Engineer: The target is a DUF3592 domain-containing protein from Snodgrassella: MLKRLDLHNQDKNFWIGTLISAMLSIVAIYYATYYYRVYIHGIETSATVETVYKYQKKGTDYYELTAKYLDKNNNVVISKDIKTWINVHEGEKIKILYNRYSPEIADIKDNDLTKINLWFYFACAIFISCCTASVYRQNKQNHN

The starting minibinder is: SPPEEYAQYLRLRLAYLIARKLAIEAAIAAADDPDDEEVKRLRRELREVEDQIDDTFAELFAVLAQ

Structure prediction before any mutation:
């Protein structure tokens, strides 16, 4: 009983690791697509900060803000929430980049938090994939 | 062994938290009014889930590095 369950649990560990790696990779691809559409193919404009919500995690200040600007067609746009470490205040003018096809999707020019989220999920996916590969190799050796 | 069982728990917890994050993001994206109180509650929950993901990953790394 215990020997059989231990071997099955090792097989489950491989598939759980594979699932987590796939999920982390999907999140990383989402952030990469967001970065591409906003920062590489986006349109730069000046915006006015409309709302700011400050909160703190583990001694670090985070800001969630919305910004008001004109898109390329002179439509007034209010952005979706932008998360950043940059200290901003309501009424402050900032430079943003917005998505050509969904102008409400925008981010601050040079937002380090966005870059770090991208790298964090890629690093996590690589780390878990390496752990899963180690489980696969151990299971294969034990079977032989 | 207790360390291997704890690492398994952390992996399962991580999978759950990532699924929770994706579900919350989908609910926020589907909302008609971004100023709705339900959307504000979902944003608070998302912040908590993201913090829990960070903590869970850090603890899993520490356990696997022993």
């Amino acid at each position: 009983m215990l020997k059989r369950l231990d071997l099955h649990n090792q097989d489950k560990n491989f598939w759980i690791g594979t699932l987590i790696s796939a999920m982390l990779s999907i999140v990383a691809i989402y952030y990469a697509t967001y970065y591409y559409r906003v920062y590489i193919h986006g349109i730069e404009t000046s915006a006015t900060v409309e709302t700011v919500y400050k909160y703190q995690k583990k001694g670090t200040d985070y800001y969630e803000l919305t910004a008001k600007y004109l898109d390329k067609n002179n439509n007034v746009v209010i952005s979706k929430d932008i998360k950043t470490w940059i200290n901003v205040h309501e009424g402050e003018k900032i430079k943003i980049l917005y998505n050509r096809y969904s102008p409400e999707i925008a981010d601050i020019k040079d937002n380090d938090l966005t870059k770090i989220n991208l790298w964090f999920y890629f690093a996590c996916a690589i780390f878990i994939s390496c752990c899963t590969a180690s489980v696969y190799r151990q299971n294969k050796q034990n079977h032989n | 062994s207790p360390p291997e069982e704890y690492a398994q728990y952390l992996r399962l917890r991580l999978a759950y938290l990532i699924a929770r994050k994706l579900a919350i993001e989908a609910a926020i994206a589907a909302a008609d009014d971004p100023d709705d109180e339900e959307v504000k509650r979902l944003r608070r929950e998302l912040r908590e889930v993201e913090d829990q993901i960070d903590d869970t990953f850090a603890e899993l790394f520490a356990v696997l590095a022993q």

Analyst: Every structure and binding effect here is computed, and none is measured.

Engineer: Is P3->E/A15->L/F57->M/L64->F in the binder favourable or unfavourable for binding?

Analyst: Favourable, by prediction, so it becomes the baseline. In the binder's first helix, L15 reaches target L19, I20 and M23, where alanine met only I20. In the second, M57 adds target F120 to C124, F127 and I128, while F64 stays against target F127. Position 3 makes no lasting contact. Fuller hydrophobic coverage probably helps, though no substitution is isolated.

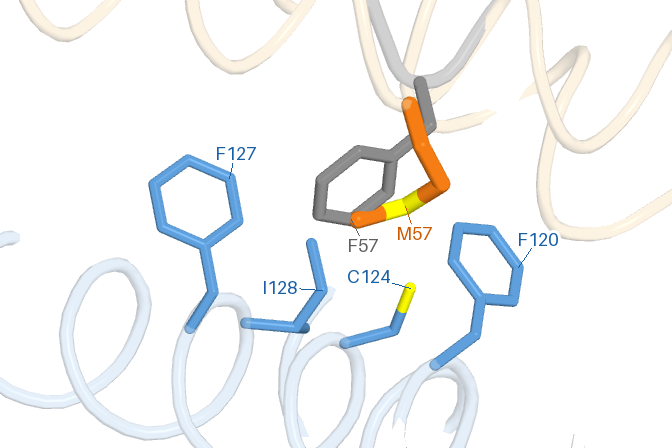
Binder F57->M beside target F120, C124, F127 and I128, with the old side chain gray, the new one orange and target residues blue. Throughout, dashed lines are the polar contacts of just the one model drawn; the description keeps to bonds found in a majority of the models.

Engineer: Does L15->R/D55->G outperform the baseline?

Analyst: No, it is predicted to underperform badly, with no reliable bound structure. Arginine brings charge to a hydrophobic patch, while glycine removes a salt bridge to target K58 and may loosen the helix.

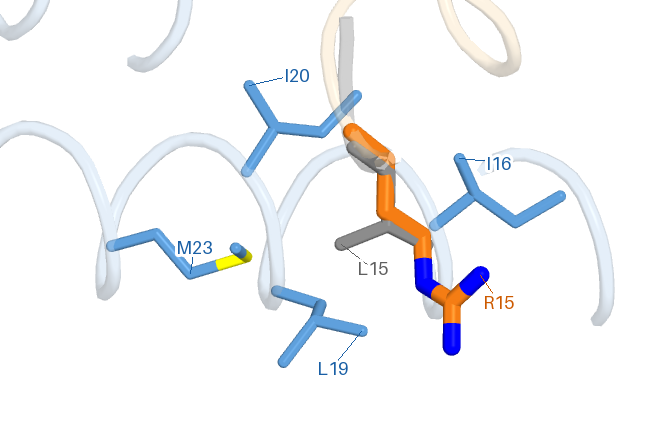
Binder L15->R with target I16, L19, I20 and M23.

Engineer: Is R47->Q/I53->L predicted to be the better binder?

Analyst: No, far worse. Binder R47 lies against target Y53 and Y55 and pairs with E64; the shorter, neutral glutamine only grazes Y55 and E64. That loss apparently outweighs new contacts from binder L53 to target Y121 and binder D51 to target K57.

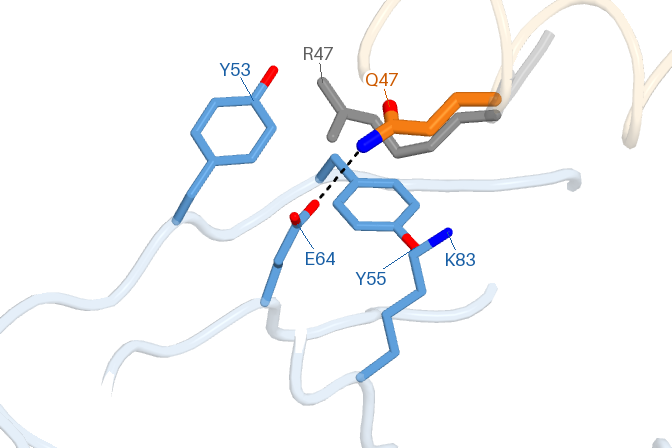
Binder R47->Q with target Y53, Y55, E64 and K83.

Engineer: What happens to binding with M57->F/F64->L?

Analyst: It gets much weaker in the model. Binder position 57 loses target F120, though L64 keeps target F127 and adds C131. Undoing these two together suggests that at least one mattered in the first round.

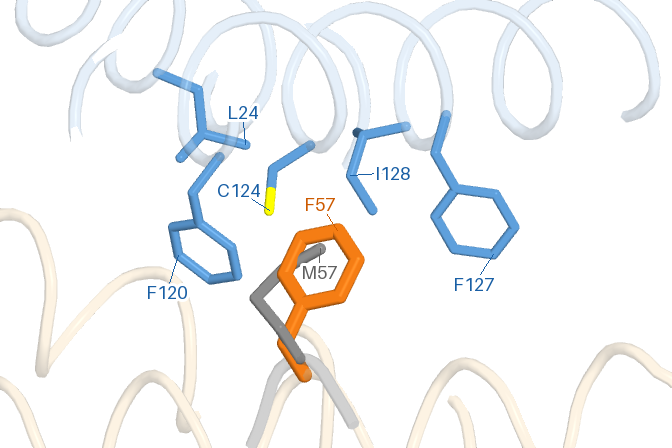
Binder M57->F with target F120, C124, F127 and I128.

Engineer: Is L12->F/P34->G favourable or unfavourable?

Analyst: Unfavourable, as computed. Either residue at binder position 12 rests on target I16, and loop position 34 has no stable contact before or after. The contacts leave this drop unexplained.

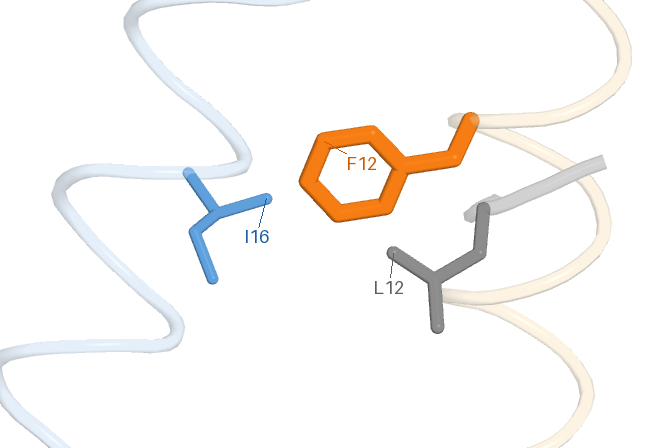
Binder L12->F with target I16.

Engineer: Does L15->W/E25->L/D51->Y/M57->F beat the baseline?

Analyst: No, it falls far behind, and the prediction finds no dependable pose. Tryptophan may crowd binder L15's site, and tyrosine replaces an acid beside target K57. Binder E25 only brushed target Y31, while M57 covered four hydrophobic residues. The blame can't be divided.

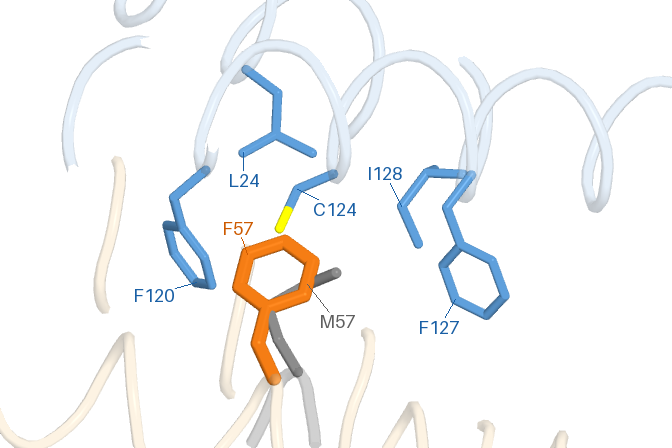
Binder M57->F near target F120, C124, F127 and I128.

Engineer: Is Q8->E/R44->E predicted to bind better?

Analyst: Yes, and both carry forward. Binder position 8 trades a hydrogen bond to target N13 for a salt bridge to K12. Position 44 has no steady partner either way, and binder M57 slips off target F120. The new charge pair may help, as may extra negative charge near a lysine-rich surface.

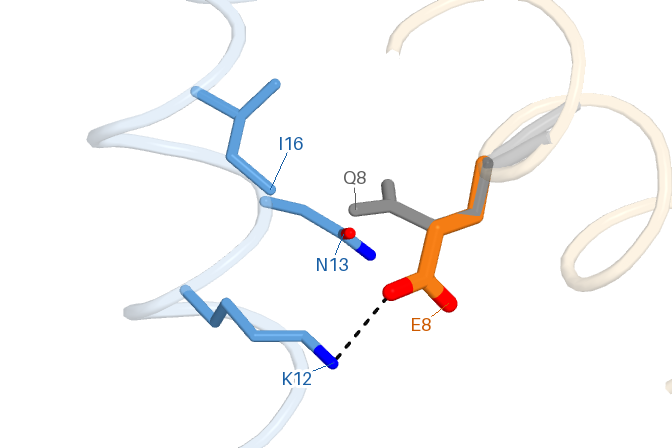
Binder Q8->E with target K12, N13 and I16.

Engineer: What if we go with L22->I/D54->E?

Analyst: Predicted binding improves, giving a new baseline. Binder I22 keeps leucine's contact with target V27. Binder D54 only skimmed target K57, K58 and F120, whereas the longer glutamate settles against F120. Binder K21 also gains target Y31, and binder M57 regains F120, suggesting a snugger fit overall.

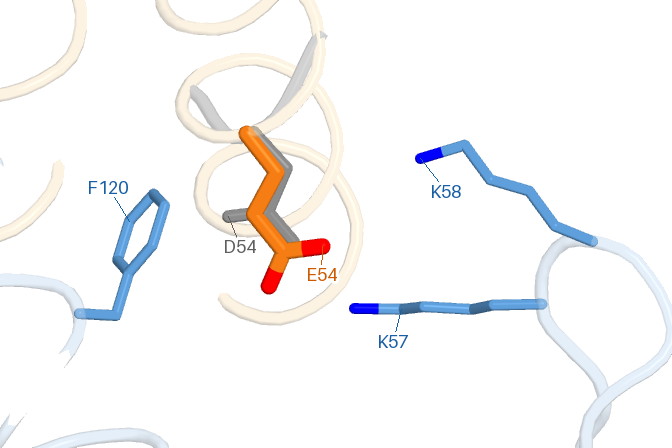
Binder D54->E with target K57, K58 and F120.

Engineer: How does L12->I/L15->A/I22->L/M57->L rate for binding?

Analyst: Strongly unfavourable in the prediction. Binder I12 keeps target I16, but A15 gives up target L19 and M23, L22 hardly reaches target V27, and L57 misses target F127. Binder K21 also leaves target Y31 and Y121. Staying nonpolar seems insufficient without the right size and shape.

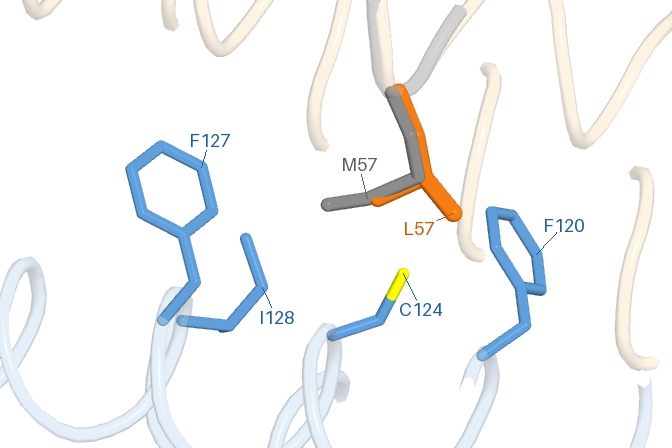
Binder M57->L with target F120, C124, F127 and I128.

Engineer: Does L14->S/R47->F/E50->Y/I53->A outperform the baseline?

Analyst: No, it is modelled as far worse, with no trustworthy placement. Binder R47 and E50 can no longer form salt bridges to target E64 and K83. The substitutions also shrink binder L14, which met target I20 and I128, and binder I53, which met target F120.

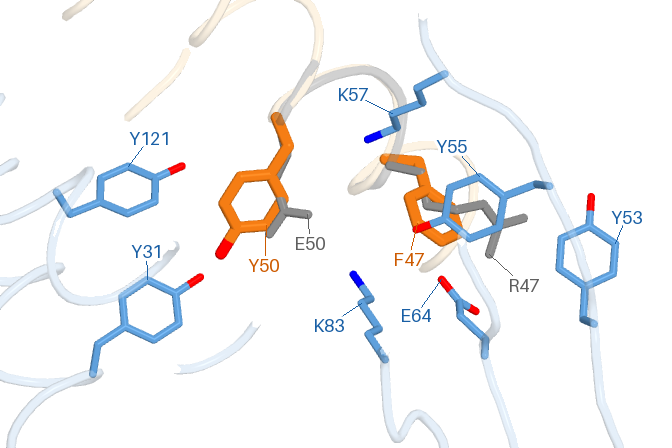
Binder R47->F/E50->Y, overlaid on the baseline's pose, with target Y53, Y55, E64 and K83.

Engineer: Is R11->I/R47->E expected to be the better binder?

Analyst: No, much worse, and its pose is uncertain. Isoleucine cannot supply binder R11's hydrogen bond to target N13, and glutamate at 47 would probably repel target E64.

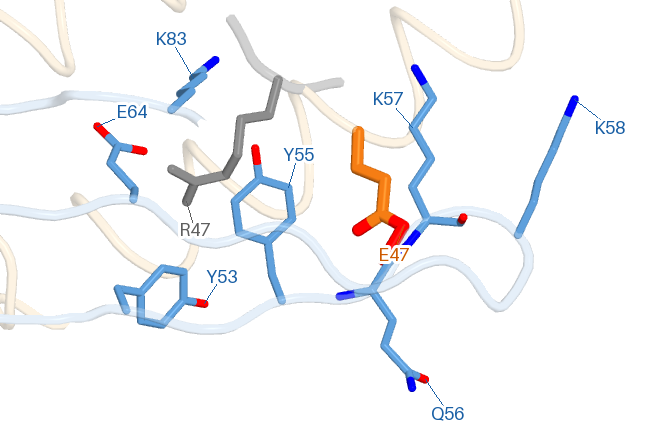
Binder R47->E with target Y53, Y55 and E64.

Engineer: What does I53->W/M57->E do to binding?

Analyst: It weakens sharply in the prediction. Binder W53 adds target L24 and Y121, and binder L60 picks up target F127, but E57 retains only target C124. Binder R11's hydrogen bond and K21's packing on target Y31 also go. Charge in the hydrophobic patch is a likely cost, though tryptophan's bulk could contribute.

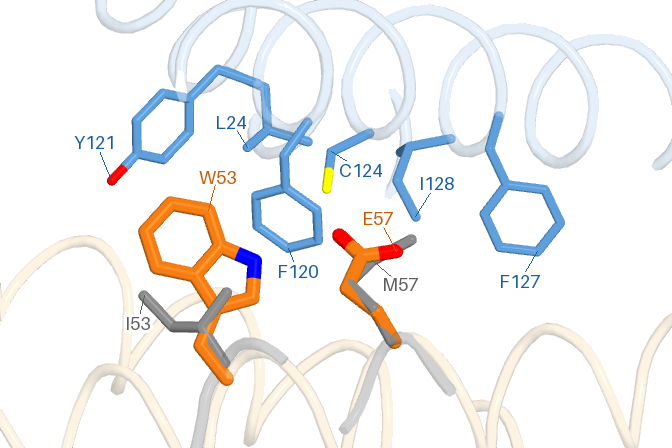
Binder M57->E/I53->W with target L24, F120, Y121 and C124.

Engineer: Is L15->A/M57->F favourable or unfavourable?

Analyst: Predicted unfavourable. Binder A15 holds only target I20, and F57 keeps target F120 this time but loses I128. Binder L60 gains target F127, apparently too little to offset the thinner packing.

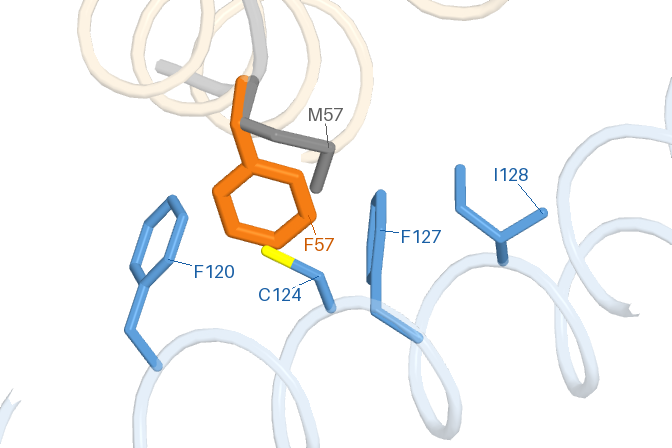
Binder M57->F with target F120, C124, F127 and I128.

Engineer: Does L14->N/L15->R/R43->Q/D51->N do better than the baseline?

Analyst: No, the model puts it far below and cannot place it reliably. Both binder leucines around target I20 turn polar, while neutral amides remove binder R43's salt bridge to target D81 and binder D51's to target K58. Any of these could hurt.

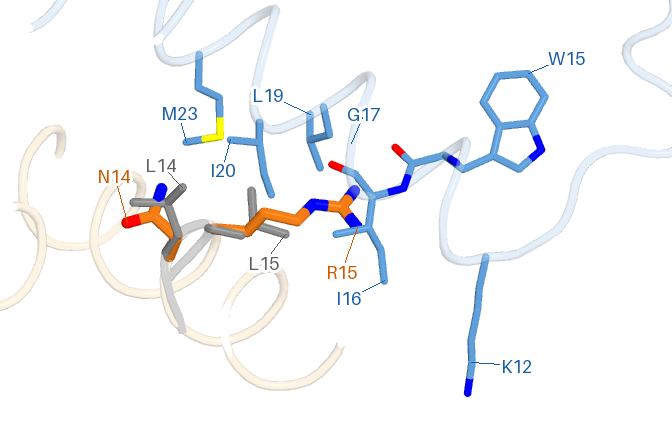
Binder L15->R/L14->N, overlaid on the baseline's pose, with target I16, L19, I20 and M23.

Engineer: Is R11->I/E44->R/R47->E/D51->E predicted to bind better?

Analyst: No, far worse, without a convincing pose. It repeats the eleventh round's pair, which probably accounts for the drop. Restoring binder R44, which had no steady partner, and lengthening the acid facing target K57 and K58 bring no rescue.

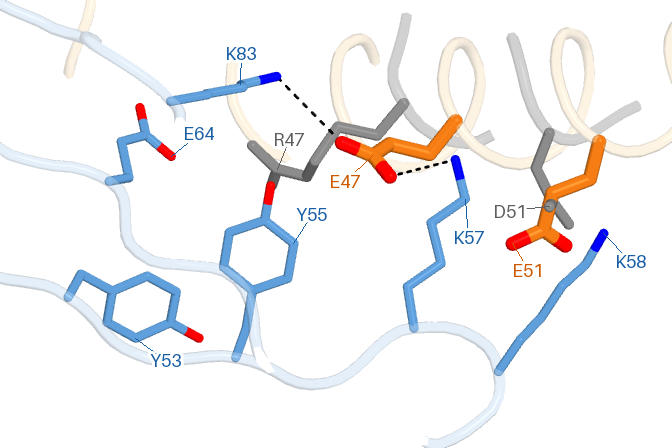
Binder R47->E/D51->E with target Y55, K57, K58 and E64.

Engineer: What happens with L14->F/L46->F/R47->Y/D55->Q?

Analyst: Computed binding gets much weaker, and no clear pose emerges. Binder positions 47 and 55 lose the charges that paired with target E64 and K58. Phenylalanine adds bulk at 14, against target I20 and I128, and at 46, which only grazed target K83. Their separate effects are unknown.

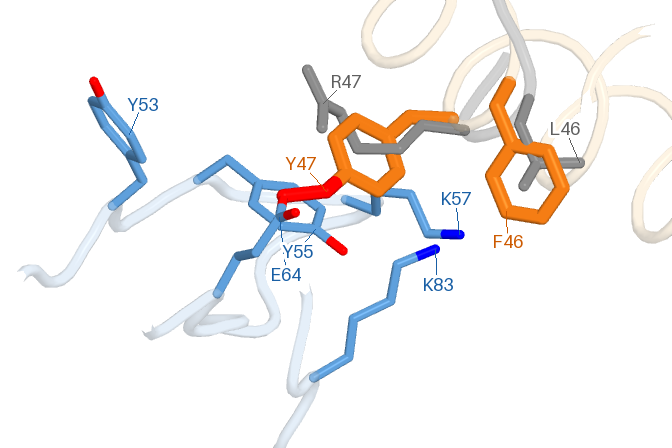
Binder R47->Y/L46->F with target Y53, Y55, E64 and K83.

Engineer: Which design comes out best?

Analyst: The eighth round's, predicted to bind far better than the start, with a confidently modelled interface. It carries P3->E/Q8->E/A15->L/L22->I/R44->E/D54->E/F57->M/L64->F.

Its sequence is: SPEEEYAEYLRLRLLYLIARKIAIEAAIAAADDPDDEEVKRLREELREVEDQIEDTMAELFAVFAQ

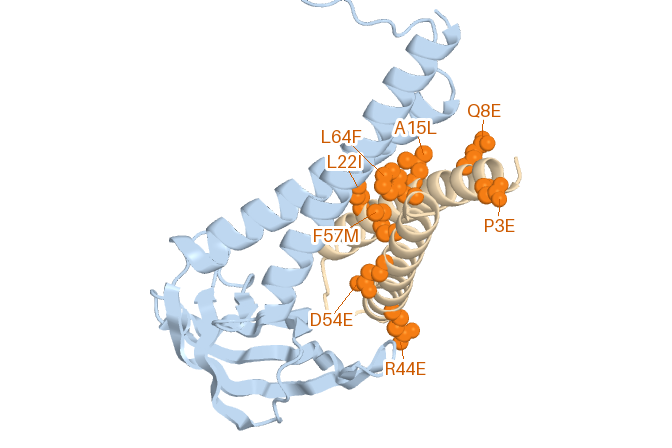
The final complex, with the target pale blue, the binder pale orange and side chains that differ from the start as orange spheres.

Engineer: What does this target want from a binder?

Analyst: The predictions favor well-fitted hydrophobic side chains on its helices: binder L14, L15, I18 and I22 along the target stretch from L19 to V27, and binder I53, M57, F61 and F64 along F120 to C131.

They also favor matched charges around that core. Binder R47 meets target E64 and two tyrosines, and every variant replacing it scores far worse, though each carries other substitutions. Binder R43 pairs with target D81, and binder R11 donates a hydrogen bond to target N13. Acids at binder 8, 35, 50, 51 and 55 face target lysines.

The predictions argue against charge at binder 15 or 57, shrinking L15, and neutralizing or reversing the salt bridges. Extra aromatic bulk is no dependable gain. Since the substitutions all come in groups, these preferences remain inferences.